# Antibody Fv variants against a cyanobacterial propeller domain-containing protein

The target was a two-component regulator propeller domain-containing protein from Cyanophyceae.

Target sequence: MRSLLAINRDESEQVWVGTSQGLYIGNVDNWELIPELENRVITALVWDRNNSSLWVGTDRGLFCLLSQGNSWKINEFNIHNSGLGANRVTALTISTGEHKETKLWVGTPSGLSCYTY

Starting Fv, with heavy and light chains each numbered sequentially: VH: EVQLQESGPSLVKPSQTLSLTCSVTGDFGTKYNWSWIRKFPGNKLEYMGYINSNEGTYYHPSLKSRISITRDTSKNQYYLQLNSVTTEDTATYYCARYPDGYWGQGTSVTVSS VL: DIVLTQSPATLSVTPGDSVSLSCRASQSVYDELHWYQQKSHESPRLLIKYAKTLQSGIPSRFSGSGSGTDFTLSINSVETEDFGMYFCQQNSTLPLTFGGGTKLEIK

In silico complex, binder last:
Amino acid sequence: MRSLLAINRDESEQVWVGTSQGLYIGNVDNWELIPELENRVITALVWDRNNSSLWVGTDRGLFCLLSQGNSWKINEFNIHNSGLGANRVTALTISTGEHKETKLWVGTPSGLSCYTY
Amino acid sequence: EVQLQESGPSLVKPSQTLSLTCSVTGDFGTKYNWSWIRKFPGNKLEYMGYINSNEGTYYHPSLKSRISITRDTSKNQYYLQLNSVTTEDTATYYCARYPDGYWGQGTSVTVSS
Amino acid sequence: DIVLTQSPATLSVTPGDSVSLSCRASQSVYDELHWYQQKSHESPRLLIKYAKTLQSGIPSRFSGSGSGTDFTLSINSVETEDFGMYFCQQNSTLPLTFGGGTKLEIK
């Protein structure tokens, strides 16, 4: 199972590859594993350009990778620390609300959640 | 390591409010949820709900109208309040820290006239 | 709610026997299935996390297997200290749910 997302950042293209064994960033010649997501099945990827962050759906939680210069701050969201009803994330998308707020839509087996930030 | 211990009354009359305290020794940090679980006669377990680091709560739908979980970080305690109890609320009540699964020893509560 | 069905309800064995305890979920819980041991008047003790991961301090005679809906806790060469209740718990979907338990007792 693979998910692909290409992002142009600082005039270079970055490619994110979601696999059944984790999340990778790189280009055609060089790939780096995101260690915090090793051995997780990546089910969805969506880029939030306004906040320079990557939302990652997995079989065991939802992750936000927030860009911090040359590194990423990684936050995990699950049934114990958020409003998620289930840990498996099946779908992700971003929309803009009536007041230009960002809405993250999260699909799980237990239903659809919406987070405004 | 963490240790959890339940305390409260062992006998409550029907229609009253059951109030229990969980005292936590060790890491009472904000990265966990703080849960209540009960075991009925006959060994059936029911997850009642939790309070998390952002004061967010989850309550089992069947209990949502009667349950409240709160916490006091200055005392390293969190609390269960279950209103309008009936004999069907007779159970052993446990507090537990998730996701890492540390439980207290349990406290037996009987609801009887 | 996700129903966890444990079998058998009671398992009578002689120390030294090897046993397997079953837990079946009404829908997939992926690998988010944990196993606990509870002896009389004690706190439940976490044995296995995520179906297969043995917890620190738990003897290597305990092991877990399975994914999705069918899970097994195995004990190789049961010791006298192993008798008690065993239950599974799913951590995939709220509300968290528990199996009805298997009592492991001396024959």
């Amino acid at each position: 199972m693979r998910s692909l997302l290409a992002i142009n950042r600082d005039e270079s293209e970055q490619v994110w590859v979601g696999t059944s064994q984790g999340l990778y960033i790189g280009n055609v010649d060089n790939w780096e594993l995101i260690p915090e997501l090793e051995n997780r099945v990546i089910t969805a990827l969506v880029w939030d350009r306004n906040n320079s962050s990557l939302w990652v759906g997995t079989d065991r939680g939802l992750f936000c990778l927030l860009s911090q210069g040359n590194s990423w701050k990684i936050n995990e969201f699950n049934i114990h620390n958020s409003g998620l009803g289930a840990n498996r994330v099946t779908a992700l998308t971003i929309s803009t609300g009536e007041h230009k707020e960002t809405k993250l839509w999260v699909g799980t087996p237990s239903g659809l959640s919406c987070y405004t930030y | 390591e963490v240790q959890l211990q339940e305390s409260g009354p062992s006998l409550v009359k029907p229609s009253q409010t059951l109030s229990l305290t969980c005292s936590v020794t060790g890491d009472f940090g904000t990265k966990y949820n703080w849960s209540w679980i009960r075991k009925f006669p006959g060994n059936k377990l029911e997850y009642m709900g939790y309070i998390n680091s952002n004061e967010g709560t989850y309550y089992h739908p069947s209990l949502k109208s009667r349950i409240s979980i709160t916490r006091d970080t200055s005392k390293n305690q969190y609390y269960l309040q279950l209103n309008s109890v009936t004999t069907e609320d007779t159970a052993t009540y446990y507090c537990a820290r998730y996701p890492d699964g540390y439980w207290g020893q349990g406290t037996s509560v009987t609801v009887s006239s | 709610d996700i129903v966890l069905t444990q079998s058998p309800a009671t398992l009578s064995v002689t120390p030294g026997d090897s046993v397997s305890l079953s837990c079946r979920a009404s829908q997939s819980v992926y690998d988010e299935l944990h196993w606990y041991q509870q002896k009389s008047h004690e706190s439940p003790r976490l044995l296995i996390k995520y179906a297969k991961t043995l917890q620190s301090g738990i003897p290597s005679r305990f092991s877990g297997s399975g994914s999705g809906t069918d899970f097994t806790l195995s004990i190789n060469s049961v010791e006298t200290e192993d008798f008690g209740m065993y239950f599974c718990q799913q951590n995939s979907t709220l509300p968290l749910t528990f199996g009805g338990g298997t009592k492991l007792e001396i024959k």

All structures and binding changes were predicted by computation, and none was confirmed by measurement.

## Heavy N33S and light Y50D

The candidate carrying heavy N33S and light Y50D was predicted to improve binding over the starting design. Heavy Ser33, in CDR-H1, hydrogen-bonded to and packed against target His80, as the larger Asn33 had. Light Tyr50 had rested against target Arg60, whereas Asp50 made no stable contact. A closer fit at His80 or a negative charge near Arg60 may have helped, but the swaps were not tested separately. This candidate became the reference.

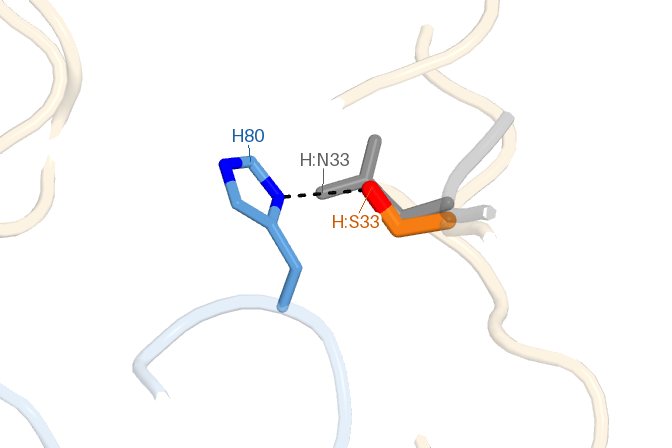
Heavy N33S beside target His80, with the old side chain in gray, the new one in orange and the target in blue. Only one of the repeated predictions is pictured each time, with dashes for its possible hydrogen bonds; the discussion ignores those that don't recur across predictions.

## Heavy N54D

Heavy N54D ranked about level with the reference and was not retained. Both Asn54 and Asp54 only grazed target Asn81, so this CDR-H2 position was probably too peripheral for the added charge to matter.

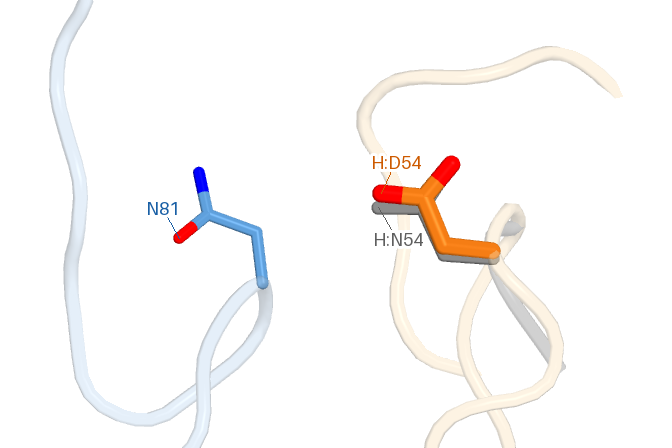
Heavy N54D near target Asn81.

## Heavy N52R and light S92N

Together, heavy N52R and light S92N were expected to reduce affinity sharply. Heavy Asn52 had hydrogen-bonded to the backbone of target His80. Arg52 instead lay along His80, Asn81 and Ser82 and bonded to the Ser82 backbone, while heavy Tyr50 lost its packing on target Ile79. Light Asn92 preserved the main-chain bond to target Asn87. The long arginine may have disturbed the fit, although neither swap was isolated. New salt bridges from light Glu32 and Asp50 to target Arg60 did not rescue the pair, which was dropped.

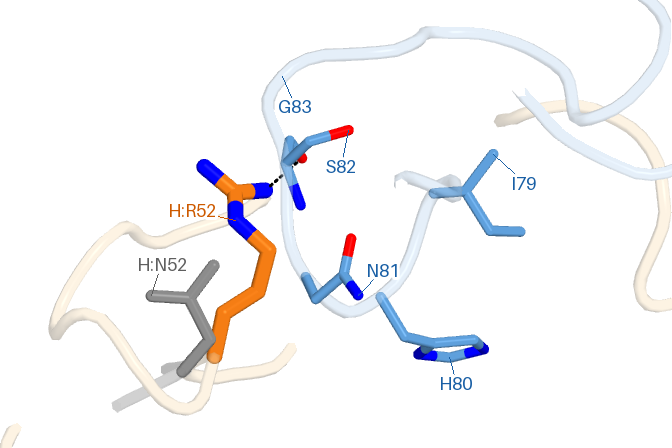
Heavy N52R with target Ile79, His80, Asn81, Ser82 and Gly83.

## Heavy Y98L and light T93S

Heavy Y98L with light T93S left predicted binding essentially unchanged, and the reference stood. In CDR-H3, Leu98 scarcely reached target His80, against which Tyr98 had packed, but neighboring heavy Pro99 gained contact there, possibly compensating. Light Ser93 lay against target Ala86 just as Thr93 had.

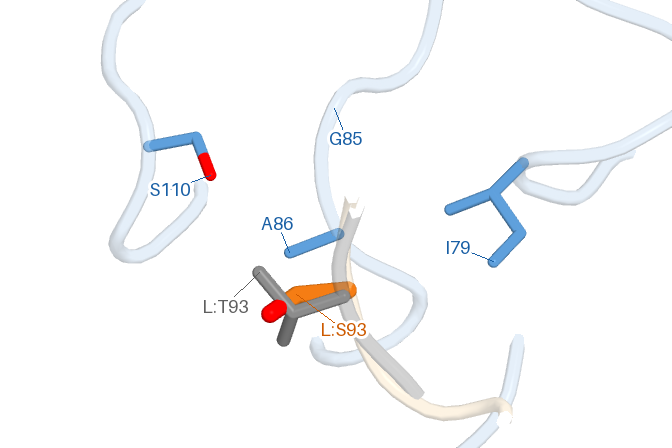
Light T93S with target Ile79, Gly85, Ala86 and Ser110.

## Light L94Y

With light L94Y, the Fv was far less likely to bind, by the model. Leu94, in CDR-L3, had packed against target Ile79 and formed a main-chain hydrogen bond with target Gly85. The candidate could not be placed reliably on the target, so poor accommodation of the rigid ring remained a tentative explanation. Leucine was kept.

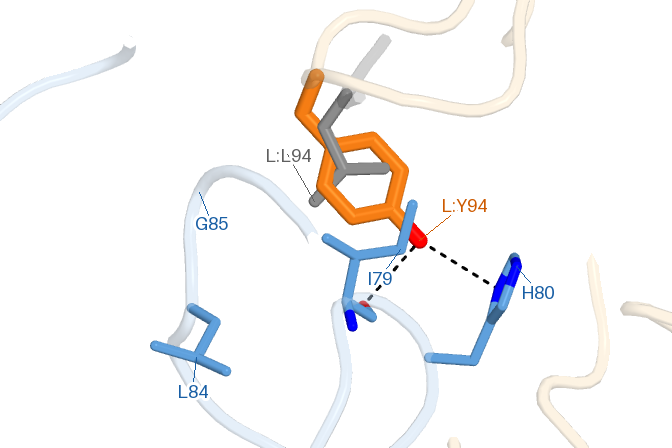
Light L94Y with target Ile79, His80, Leu84 and Gly85.

## Light D31W

Light D31W was predicted to impair binding and was discarded. Asp31, in CDR-L1, had both packed against target Arg60 and formed a salt bridge with it. Trp31 retained only the packing. The bulky indole may have suited this polar site poorly, and the cost could not be assigned to the lost charge alone.

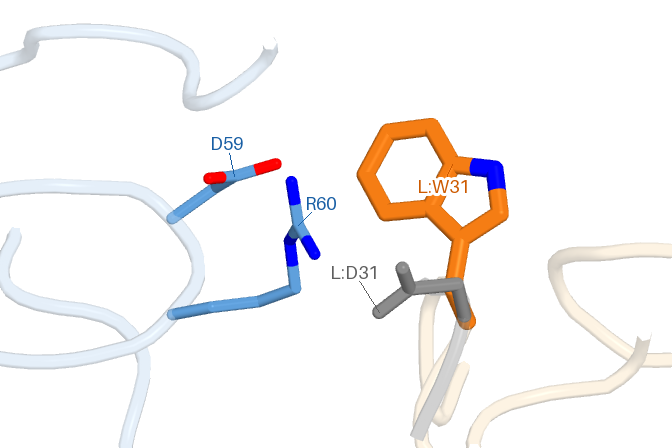
Light D31W beside target Asp59 and Arg60.

## Light D31N and T93M

The light D31N/T93M candidate was expected to enhance affinity. Asn31 gave up the salt bridge and made only marginal contact with target Arg60. Met93 kept the contact of Thr93 with target Ala86 and extended to Pro109, while light Asn91 gained packing on target His80. A flexible, nonpolar side chain spanning alanine and proline was a plausible source of the gain, though it was not isolated. The salt bridge appeared dispensable in this setting. Both swaps entered the reference.

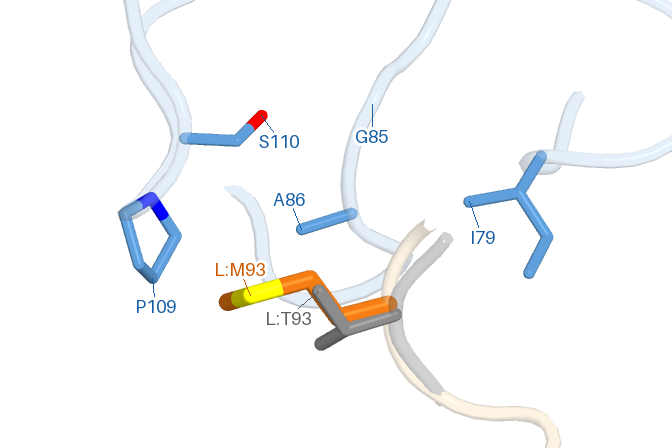
Light T93M with target Ile79, Gly85, Ala86, Pro109 and Ser110.

## Heavy Y98F and light N31R

Heavy Y98F combined with light N31R had no appreciable effect on predicted affinity. Heavy Phe98 packed against target His80 as tyrosine had, suggesting that the hydroxyl was unnecessary. Light Arg31 lost the faint contact of Asn31 with target Arg60, and its flexibility may have kept the like charges apart. Neither swap was carried forward.

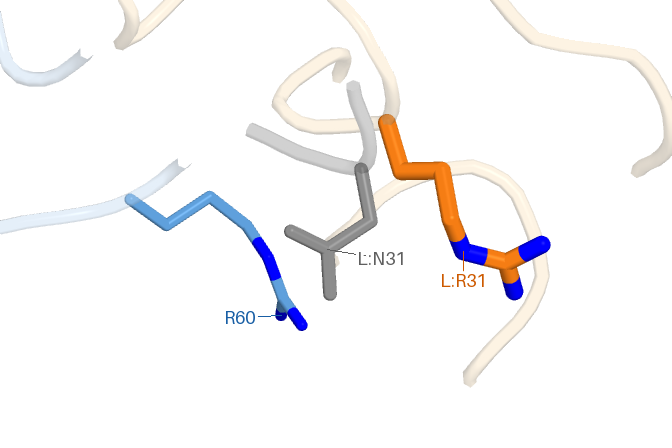
Light N31R near target Arg60.

## Heavy Y50F and light L94Y

Heavy Y50F with light L94Y ranked far lower than the reference and was rejected. Heavy Tyr50 had hydrogen-bonded to the backbone of target Ile79 and Ser82 and packed against Ile79 and His80. Phe50, lacking the hydroxyl, retained only the His80 packing. Light Tyr94 kept the contacts of leucine, added packing on target Gly85 and itself bonded to the Ile79 backbone. Those additions did not explain the decline, but the earlier result for L94Y alone pointed to Tyr94.

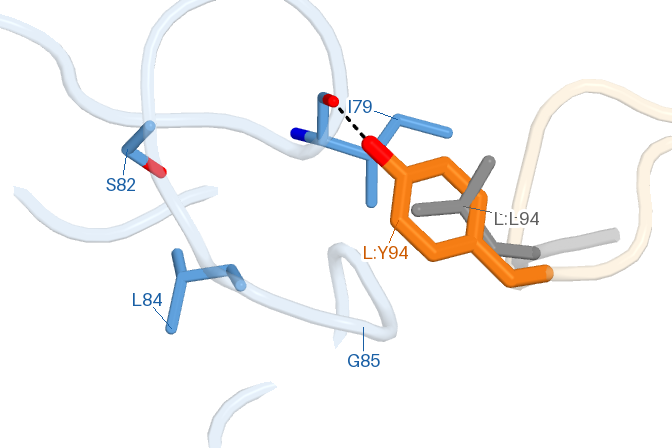
Light L94Y with target Ile79, Ser82, Leu84 and Gly85.

## Heavy P99M

A large loss of affinity was predicted for heavy P99M. Pro99 had only brushed target His80, and Met99 made no persistent contact. Elsewhere, heavy Tyr50 lost its Ile79 packing and its bond to the Ser82 backbone, and light Asn91 no longer packed on His80. Because proline restricts the backbone, it may have held CDR-H3 in a shape that supported these neighbors. It was retained.

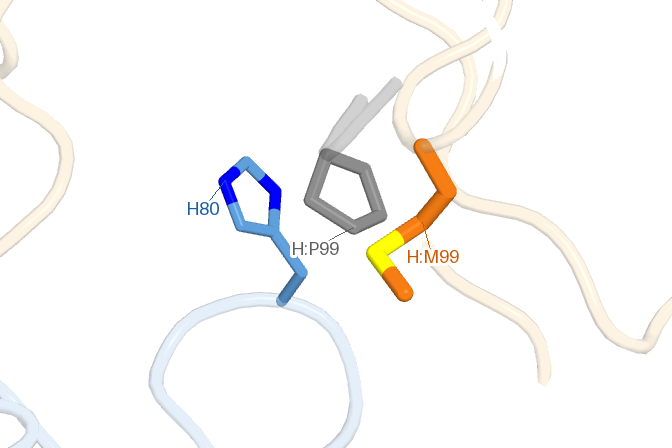
Heavy P99M near target His80.

## Light Y30T

Light Y30T made the Fv more likely to bind, by the model. Tyr30 had packed against target Asp59, Arg60 and Arg88 and hydrogen-bonded to Arg88. Thr30 touched only Asp59 and Arg60. The reduced contacts did not account for the gain, although a compact polar residue may have fitted this charged surface more easily. The candidate became the new reference.

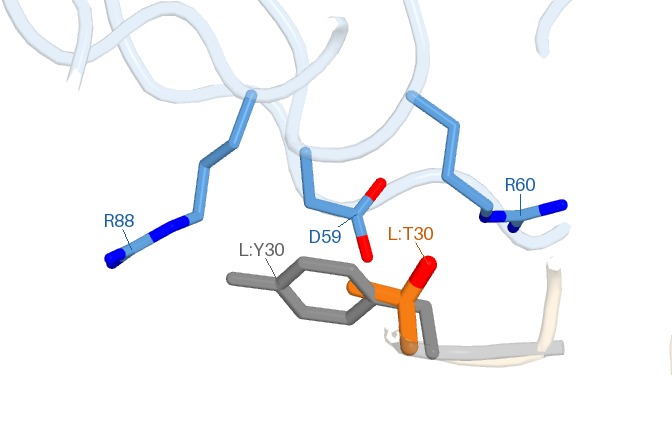
Light Y30T with target Asp59, Arg60 and Arg88.

## Heavy S33R and Y50W

The heavy S33R/Y50W pair was expected to reduce affinity. Arg33 kept the contacts of serine with target His80 and added hydrogen bonds to the Ile79 and His80 backbone. Trp50, however, lost the backbone bonds of tyrosine and barely reached either residue, and heavy Asn52 lost its bond to the His80 backbone. Enlarging both side chains may have crowded the site. The reference was unchanged.

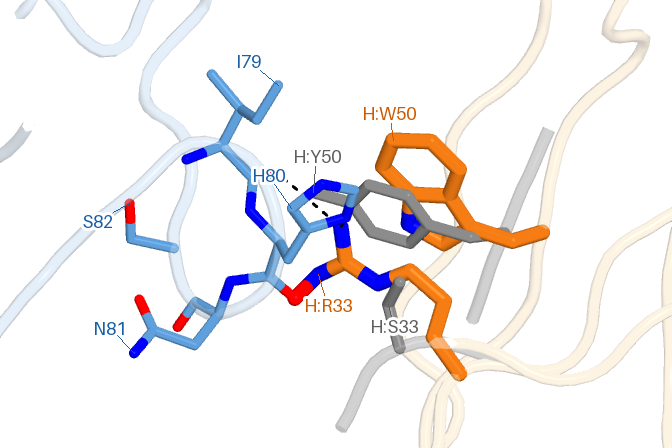
Heavy S33R/Y50W with target Ile79, His80, Asn81 and Ser82.

## Heavy N52D and Y98F

Heavy N52D/Y98F ranked about the same as the reference and was not adopted. Asp52, lacking the amide donor of asparagine, lost the bond to the target His80 backbone and only skimmed His80 and Asn81. Phe98 again preserved the ring packing on His80. The Asn52 bond therefore seemed to contribute little.

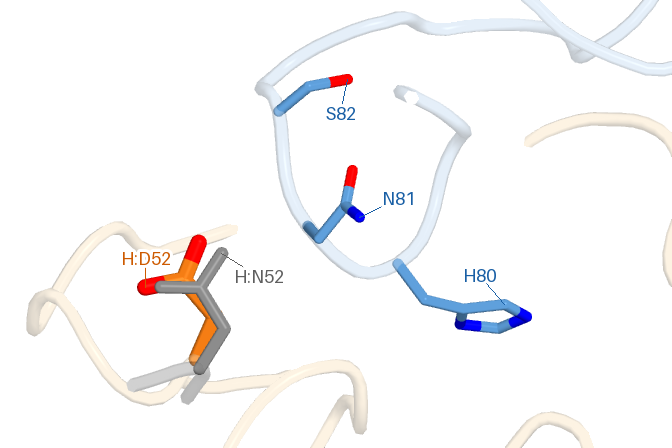
Heavy N52D with target His80, Asn81 and Ser82.

## Light S92A

Light S92A was predicted to be neutral for binding, and serine stayed. Ala92 made the same main-chain hydrogen bond with target Asn87, an interaction that does not involve the serine hydroxyl.

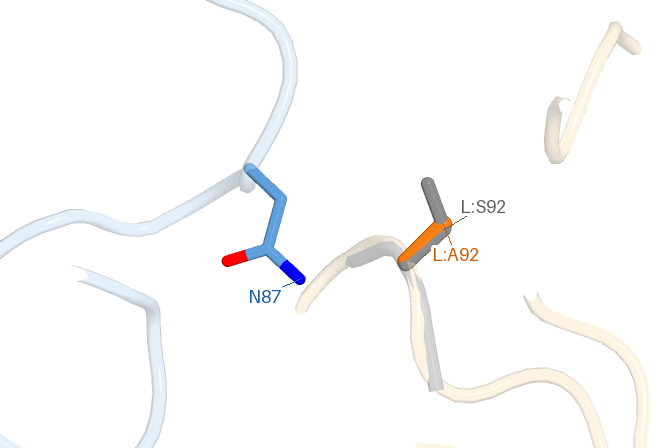
Light S92A beside target Asn87.

## Light L94M

For light L94M, expected affinity remained about the same. Met94 reproduced the packing of leucine on target Ile79 and its main-chain bond to Gly85. The position thus appeared to accept a flexible aliphatic side chain more readily than the tyrosine ring. The swap was not kept.

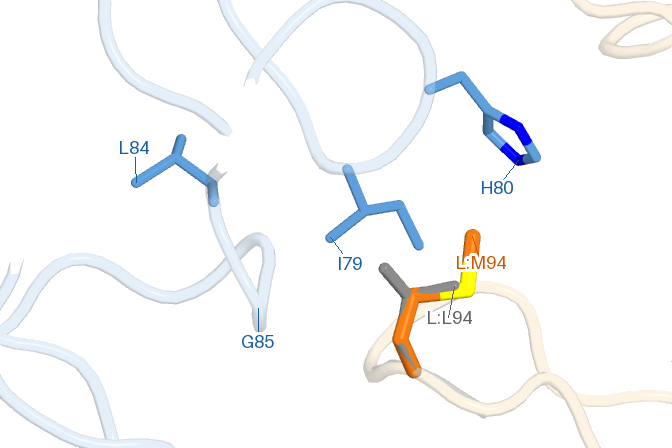
Light L94M with target Ile79, His80, Leu84 and Gly85.

## Heavy Y50F and light N91G

With heavy Y50F and light N91G, the Fv was about as likely to bind as the reference, by the model. Heavy Phe50 again kept only its packing on target His80. Light Gly91 lost the hydrogen bond and packing of Asn91 at His80 but preserved the backbone bond to target Asn87. New packing of light Met93 on target Ser110 and light Leu94 on target Gly85 may have compensated. This tolerance of Phe50 further implicated Tyr94 in the earlier pairing. The reference stood.

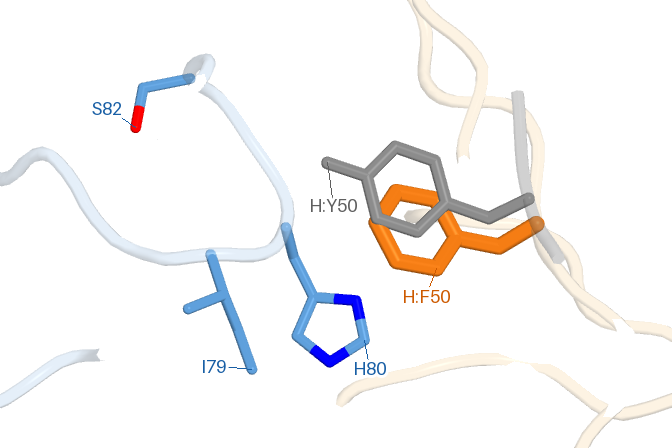
Heavy Y50F with target Ile79, His80 and Ser82.

## Heavy S33Y

Heavy S33Y ranked lower than the reference and was set aside. Tyr33 packed against target His80 without the hydrogen bond of serine, and heavy Tyr50 lost its Ile79 packing and its bond to the Ser82 backbone. As with the Arg33 candidate, this suggested limited room beside His80.

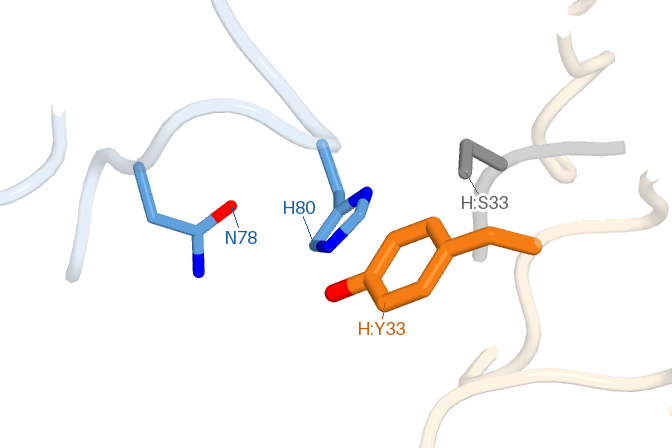
Heavy S33Y with target Asn78 and His80.

## Final design and preferences of the target

The best design carried heavy N33S and light Y30T/D31N/Y50D/T93M. It was predicted to bind far better than the starting Fv, and its interface was modelled with confidence.

Final sequence: VH: EVQLQESGPSLVKPSQTLSLTCSVTGDFGTKYSWSWIRKFPGNKLEYMGYINSNEGTYYHPSLKSRISITRDTSKNQYYLQLNSVTTEDTATYYCARYPDGYWGQGTSVTVSS VL: DIVLTQSPATLSVTPGDSVSLSCRASQSVTNELHWYQQKSHESPRLLIKDAKTLQSGIPSRFSGSGSGTDFTLSINSVETEDFGMYFCQQNSMLPLTFGGGTKLEIK

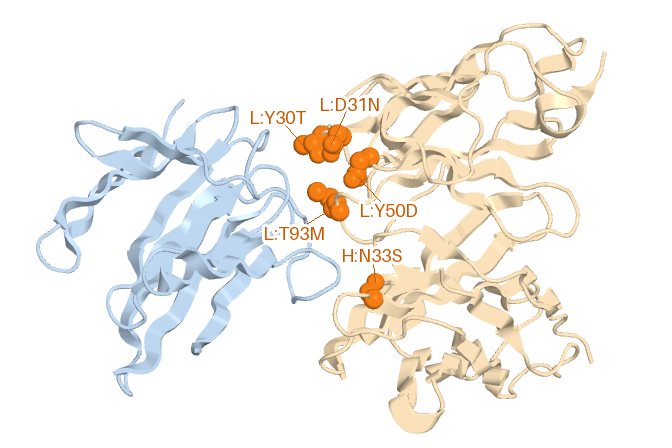
The final complex, with the target in pale blue, the Fv in pale orange and side chains that differ from the start as orange spheres.

The predictions favored a binder that surrounded target His80 without crowding it. Heavy Ser33, Tyr50, Asn52, Tyr98 and Pro99 and light Asn91 and Leu96 formed this site. A small hydrogen-bonding residue was preferred at heavy 33 and proline at heavy 99. Phenylalanine was tolerated at heavy 50 and 98, and several side-chain hydrogen bonds could be lost at little predicted cost.

Along target Gly85 to Asn87, the favored designs kept main-chain bonds from light 91, 92 and 94, with light Glu32 also bonding to Asn87. Nonpolar side chains suited the flanking surfaces: leucine or methionine at light 94 against Ile79, and methionine at light 93 across Ala86 and Pro109. Near target Asp59 and Arg60, the predictions favored compact polar residues at light 30, 31 and 50, with no requirement for a salt bridge.

The model disfavored tyrosine at light 94 or heavy 33, tryptophan at light 31 and methionine at heavy 99. Arginine at heavy 33 or 52 and tryptophan at heavy 50 were also suspect, although each was tested only alongside another swap.